Engineer: The target is a DUF1653 domain-containing protein from Betaproteobacteria.

Target sequence: MTPFPIDKPEPGQTFRHTDGGLYRFEGVARDSRDTAPLYIYKHLWPFDPLVWARPAIEWAGRFTAIPLSAVQEAMKGDRVAAQVQVIQAKEARRALPG

Starting minibinder: NYFDVDVYLDDNGTATLLVRDREDDDGEYPVLTARRDSGNVYRFTTDYQRQNTGSRLLLTFTVTENEDGSIDVEAGRNIEVDVRLFRR

Structure prediction before any mutation:
């Protein structure tokens, strides 16, 4: 069996952000200012759960699909250590031009 | 702390906020919803750990819609908020 890469998120599908944070995709909304699609997604790990939005066009550059089992396994780990790693990844990204 | 908040007032007495933290340039927005608290007042409260610093943030906004269509916004101490209001 050959798995296909997932180009479009589906509700309930889980993702890893480039900074290491883990999320669940919830759905699509439209920005009322310019009708641009916004992807709605929920943070799962390692910070507090919160619902987020971003322009849909940014999704493929930021998120990689992962199985739910990988999320569940990660959530057994050290939350504070995972938070430190995400913060460090965000700081490293901001230190780079462009 | 400095935030841009886009407030979308719905016809059914609810509001949706897209809250952009100017100190975090990742391009994502916490999505908050609230319902009318008392006539012309909408109260939004969340308490979350910021993902860019790990620090706790109590994010509380009160939006009051005045009779002339203008809005007043109150936020917590040491929080600056610029608000834009949108209706559907």
């Amino acid at each position: 069996m050959t798995p296909f890469p997932i180009d479009k998120p589906e509700p309930g599908q889980t993702f890893r952000h480039t900074d290491g944070g883990l999320y669940r995709f919830e759905g699509v909304a439209r920005d009322s200012r310019d009708t641009a699609p916004l992807y709605i997604y929920k943070h799962l790990w390692p910070f507090d759960p919160l619902v987020w939005a971003r322009p849909a066009i940014e999704w493929a550059g930021r998120f990689t699909a992962i199985p739910l089992s990988a999320v569940q396994e990660a959530m057994k780990g050290d939350r504070v250590a995972a938070q430190v790693q995400v913060i460090q990844a965000k700081e490293a990204r901001r230190a780079l031009p462009g | 702390n400095y935030f841009d908040v886009d407030v979308y007032l719905d016809d059914n007495g609810t509001a949706t906020l897209l809250v952009r933290d100017r100190e975090d340039d990742d391009g994502e927005y916490p999505v908050l919803t609230a319902r009318r608290d008392s006539g012309n007042v909408y109260r939004f409260t969340t308490d979350y750990q910021r993902q860019n610093t790990g620090s706790r943030l109590l994010l509380t906004f009160t939006v009051t819609e005045n009779e002339d269509g203008s809005i007043d916004v109150e936020a917590g101490r040491n929080i600056e908020v610029d608000v834009r209001l949108f209706r559907r």

Analyst: All structures and changes in binding here are predictions, not measurements.

Engineer: The first trial puts P30R and V31T into the binder's third strand. What happens?

Analyst: The predicted effect is negative, so the starting sequence remains the working design. Neither version can be placed reliably on the target, leaving no contacts to explain the difference.

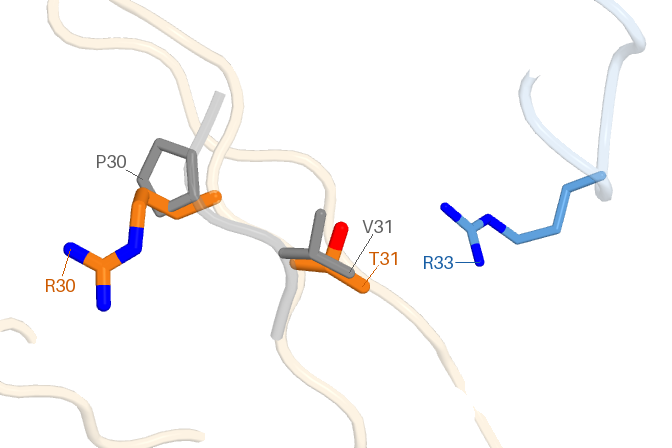
P30R and V31T near target R33, with the old binder laid onto the new pose, old side chains in gray, new ones in orange and the target in blue. Dashes in these pictures mark polar contacts in a single prediction; some don't hold up in repeat predictions, and the text doesn't count them.

Engineer: What about D6E in the first strand with E28H in a loop?

Analyst: The modelled interaction gets much stronger, and both replacements are kept. A defined binding arrangement now appears, in which binder H28 hydrogen-bonds to target Y41 and rests against target Y41, W52 and R54. Binder E6 makes no lasting contact. A ring plausibly suits this largely aromatic patch better than a carboxylate, though the trial doesn't separate the two replacements.

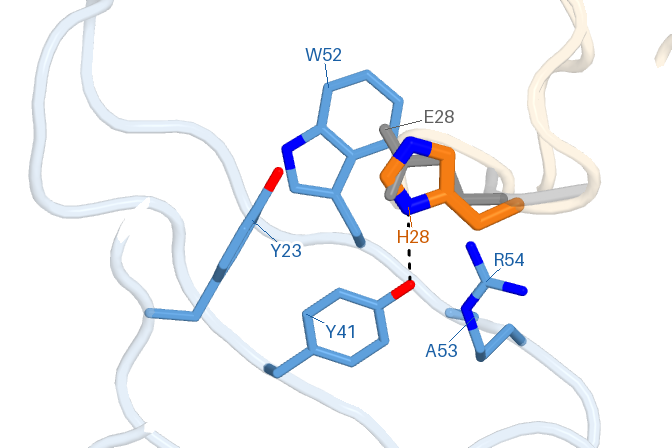
E28H among target Y23, Y41, W52, A53 and R54.

Engineer: And Y8N in the first strand with T46Q in the fourth?

Analyst: The predicted effect is positive, and both join the working design. Binder T46 only grazed target L50, whereas the longer Q46 lies against it. Binder position 8 gives up a faint contact with target D31, and binder D47 no longer sits near the like charge of target D48. Better packing and less repulsion may both contribute.

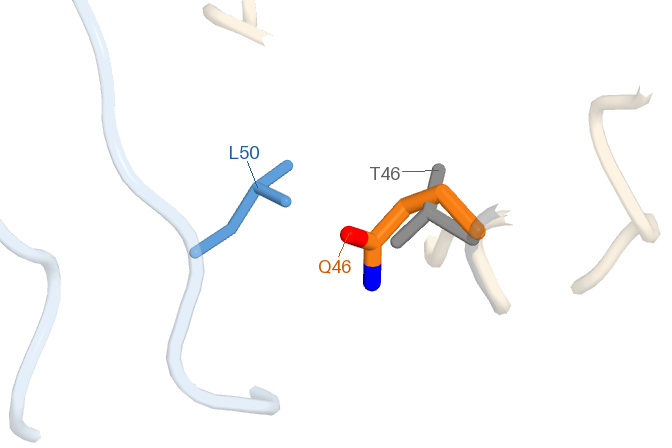
T46Q beside target L50.

Engineer: How do Q51R in a loop and L85I in the seventh strand fare?

Analyst: The modelled interaction gets far weaker, and the pair is dropped. Binder Q51 hydrogen-bonded to target Y23 and nestled against target F47 and K90, while binder L85 had no stable contact. The variant has no dependable placement. Arginine may be too long for that site, or be repelled by target K90, but L85I can't be excluded.

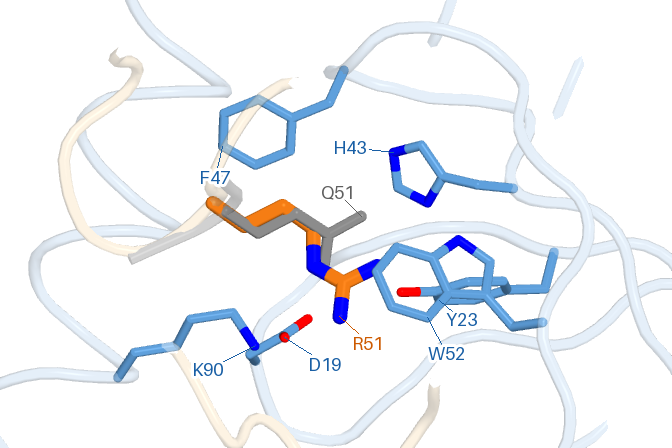
Q51R laid onto the earlier design's pose, near target Y23, H43, F47 and K90.

Engineer: What comes of Y29S in the third strand plus T53V in a loop?

Analyst: A large negative predicted effect, so neither is kept. Binder Y29 made a backbone hydrogen bond with target A53, and binder T53 brushed target I87. Now the binding arrangement is uncertain. Serine can make the same backbone bond but may support the strand less well, while valine removes a hydroxyl from the loop. Either could be responsible.

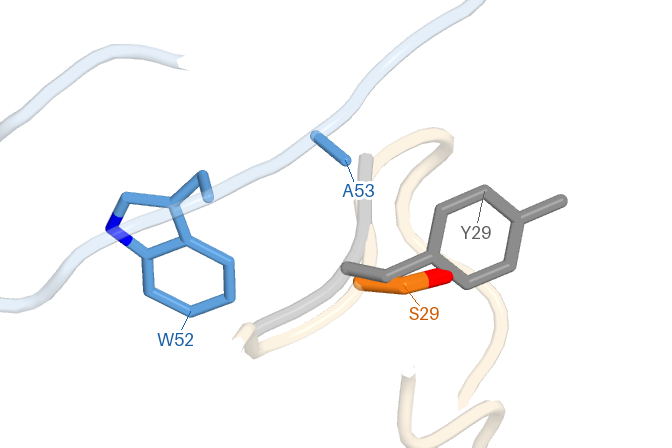
Y29S beside target W52 and A53.

Engineer: What does Q51F do alone?

Analyst: It makes the modelled interaction much weaker, and glutamine stays. Its contacts with target Y23, F47 and K90 give way to no clear docking position. A bulky, nonpolar ring probably fits this partly polar site poorly.

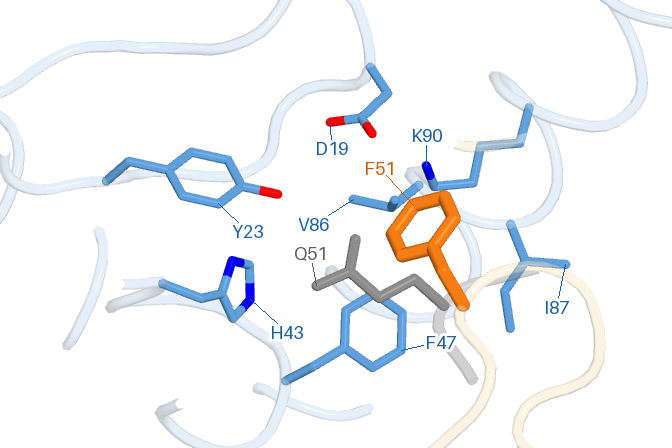
Q51F laid onto the earlier design's pose, among target D19, Y23, H43, F47 and K90.

Engineer: And N52D, next along that loop?

Analyst: The predicted effect is negative, so it is discarded. Binder N52 skimmed target I87, K90 and R94, and aspartate forms a salt bridge with that R94, as does binder D25. Binder D26 trades a salt bridge to target R93 for one to target R54 and a hydrogen bond to target H17. These seemingly favorable contacts don't explain the loss.

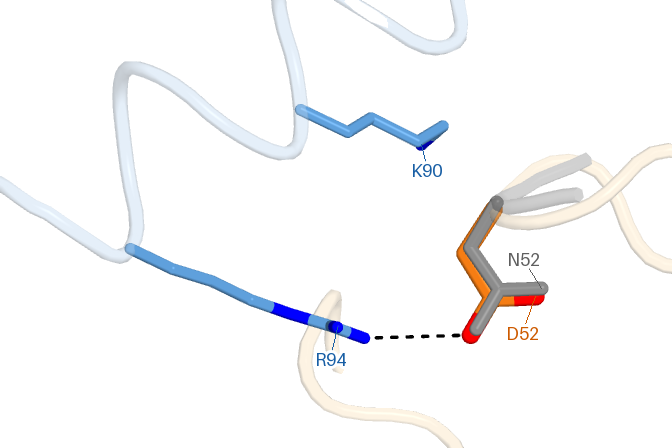
N52D near target K90 and R94.

Engineer: How about T53W?

Analyst: The modelled interaction weakens sharply, and threonine is retained. It had only a glancing contact with I87 on a target helix, yet with tryptophan the binder can't be positioned reliably. The loop may depend on threonine's small, polar side chain for its shape.

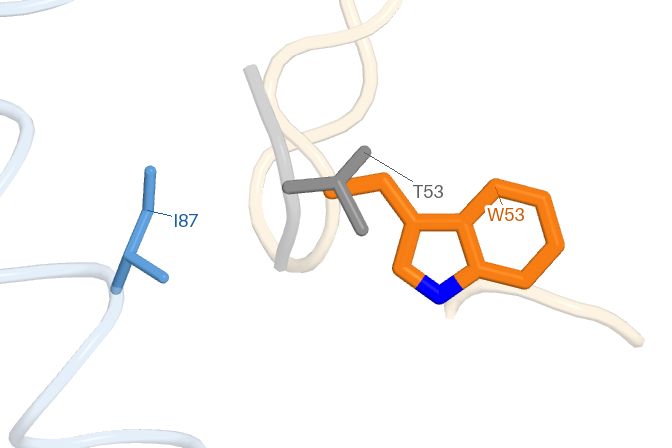
T53W laid onto the earlier design's pose, beside target I87.

Engineer: Back in the third strand, what does P30L do?

Analyst: The modelled interaction gets stronger, and P30L enters the working design. Leucine lies against target L50 and W52, just as proline did. Binder H28 loses its packing with target Y41, and binder Y48 with target L50, so the gain doesn't come from new partners. Leucine may fill the hydrophobic patch better, and it restores the backbone NH that proline lacks, which could make the strand more regular.

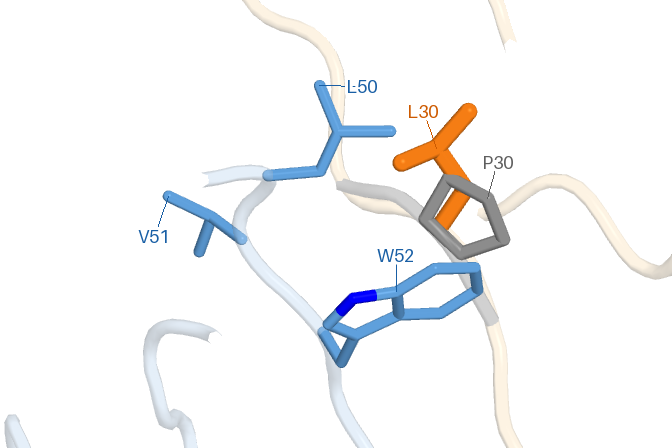
P30L beside target L50, V51 and W52.

Engineer: What about the loop replacements H28F and N52I together?

Analyst: Their predicted effect is negative, and both are dropped. Phenylalanine keeps histidine's contacts with target W52 and R54, while isoleucine leans on target R94 instead of grazing target I87 and K90. Binder F86 now meets target R33. Binder D26 exchanges its backbone hydrogen bond with target R54 for a salt bridge, and bonds to target H17. The contacts don't reveal which replacement hurts.

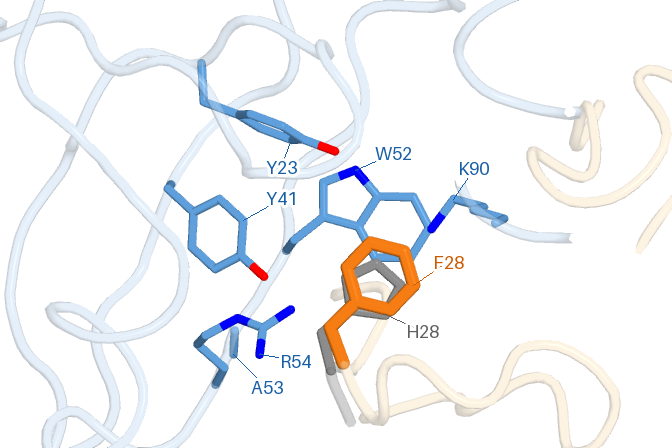
H28F among target Y23, Y41, W52 and R54.

Engineer: And H28W by itself?

Analyst: The modelled interaction is about the same, so histidine stays. Tryptophan keeps the contact with target W52 but loses that with target R54. A larger ring seems to offer no net advantage.

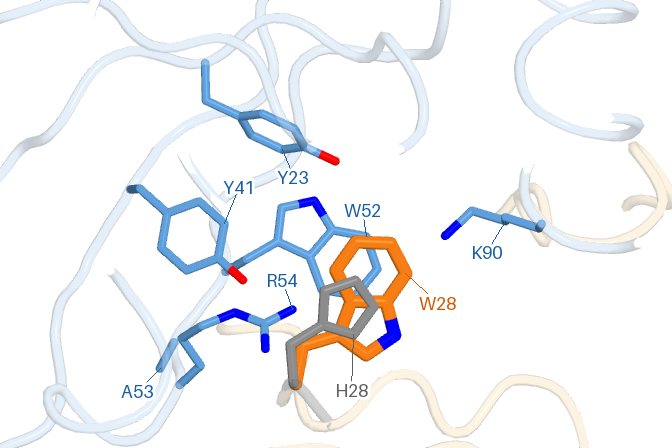
H28W among target Y23, Y41, W52 and R54.

Engineer: What follows from R87K, in the binder's tail?

Analyst: The predicted effect is neutral, and the working design is unchanged. Arginine only brushed target D31, and lysine has no persistent partner, which suggests a peripheral position.

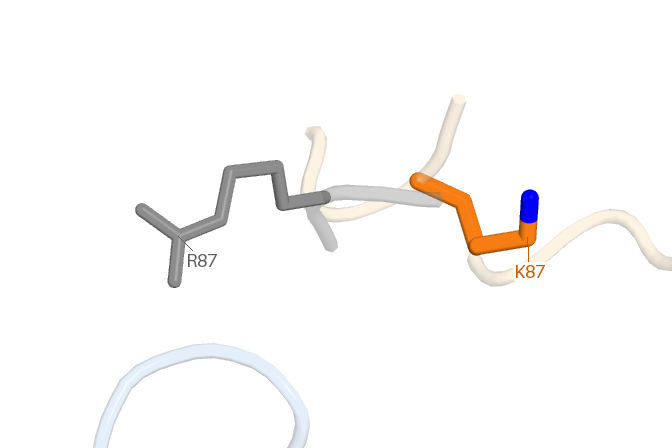
R87K with the old binder laid onto the new pose and no target residue near enough to draw.

Engineer: How does the loop replacement G27E fare with N52D?

Analyst: The modelled interaction hardly changes, and neither is adopted. Binder G27 lightly touched target R54, P55 and E58, and glutamate brings a like charge close to that E58. Binder D52 swaps asparagine's faint contacts for packing and a salt bridge with target R94, while binder D26 gains a hydrogen bond to target H17 and a salt bridge with target R54. Attraction and repulsion may offset each other.

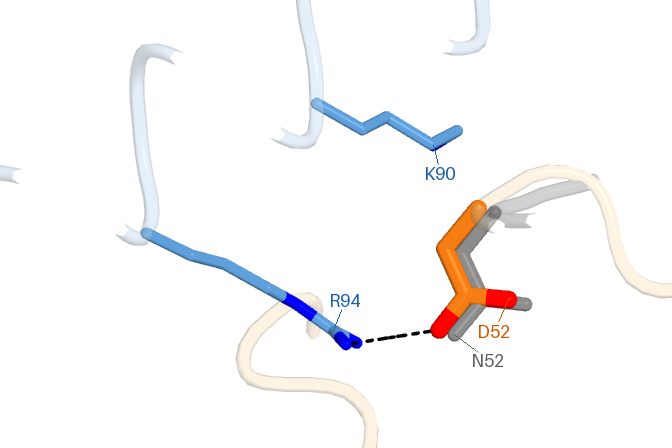
N52D beside target K90 and R94.

Engineer: What about Q51E with R87H?

Analyst: There is essentially no predicted effect, so the pair is left out. Glutamate still lies against target F47 and K90, though without glutamine's hydrogen bond to target Y23. Binder position 87 loses its slight contact with target D31. Since glutamate is close to glutamine in shape, fit may matter more here than that bond.

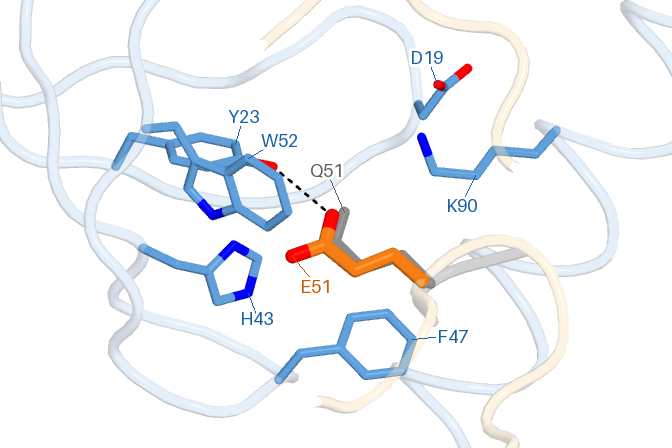
Q51E among target D19, Y23, H43, F47 and K90.

Engineer: And Y29K with N52D?

Analyst: The modelled interaction holds roughly level, and neither is kept. Lysine loses tyrosine's packing against target A53 but preserves the backbone hydrogen bond, and binder position 52 remains in only light contact. Binder D26 gains a hydrogen bond to target H17 and a salt bridge with target R54, but loses its backbone bond to that arginine and its bridge to target K90. Binder H28 also slips off target R54. The backbone may be what counts most at binder position 29.

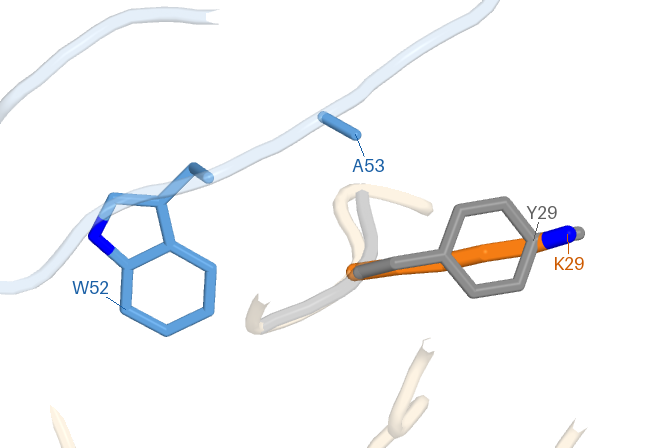
Y29K beside target W52 and A53.

Engineer: What happens with Q51E plus F86I in the tail?

Analyst: The predicted effect is about nil, so the working design stands. Glutamate keeps glutamine's contacts, adding a hydrogen bond to target H43 and a salt bridge with target K90, which binder D24 also pairs with. However, it sits near the negative charge of target D19, which may cancel the gains. Binder position 86 has no regular contact before or after.

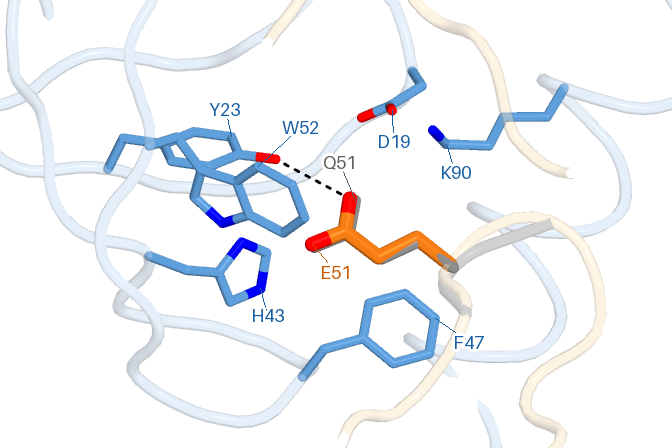
Q51E surrounded by target D19, Y23, H43, F47 and K90.

Engineer: Which design comes out best overall?

Analyst: The one carrying D6E, Y8N, E28H, P30L and T46Q. Its modelled interaction is far stronger than the start's, and its interface is confidently predicted.

Final sequence: NYFDVEVNLDDNGTATLLVRDREDDDGHYLVLTARRDSGNVYRFTQDYQRQNTGSRLLLTFTVTENEDGSIDVEAGRNIEVDVRLFRR

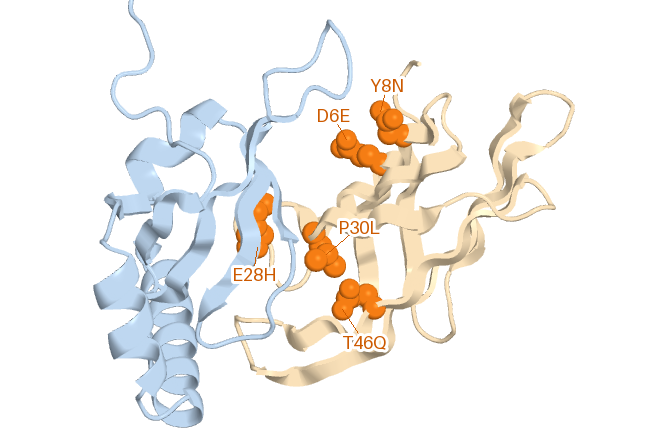
The final complex, with the target in pale blue, the binder in pale orange and side chains that differ from the start as orange spheres.

Engineer: So what does this target want from a binder?

Analyst: The predictions favor a strand that pairs with the target's own, with binder Y29 and V31 making backbone hydrogen bonds to target A53 and V51. Around that pairing, they favor leucine at binder position 30, against target L50 and W52, and a ring at binder position 28, where histidine meets target W52 and R54 and tryptophan does about as well.

Binder position 51 appears to need a polar side chain of glutamine's size, near target Y23, F47 and K90. Binder Q46 and Q49 add packing against target L50 and F47 respectively, while salt bridges join binder D26 to target K90 and binder R56 to target D48.

The predictions argue against phenylalanine at binder position 51 and tryptophan at 53. Arginine at 51 and the Y29S and T53V combination are also suspect, though that evidence comes from paired replacements. Extra salt bridges around the binder's loops bring no predicted gain in these trials.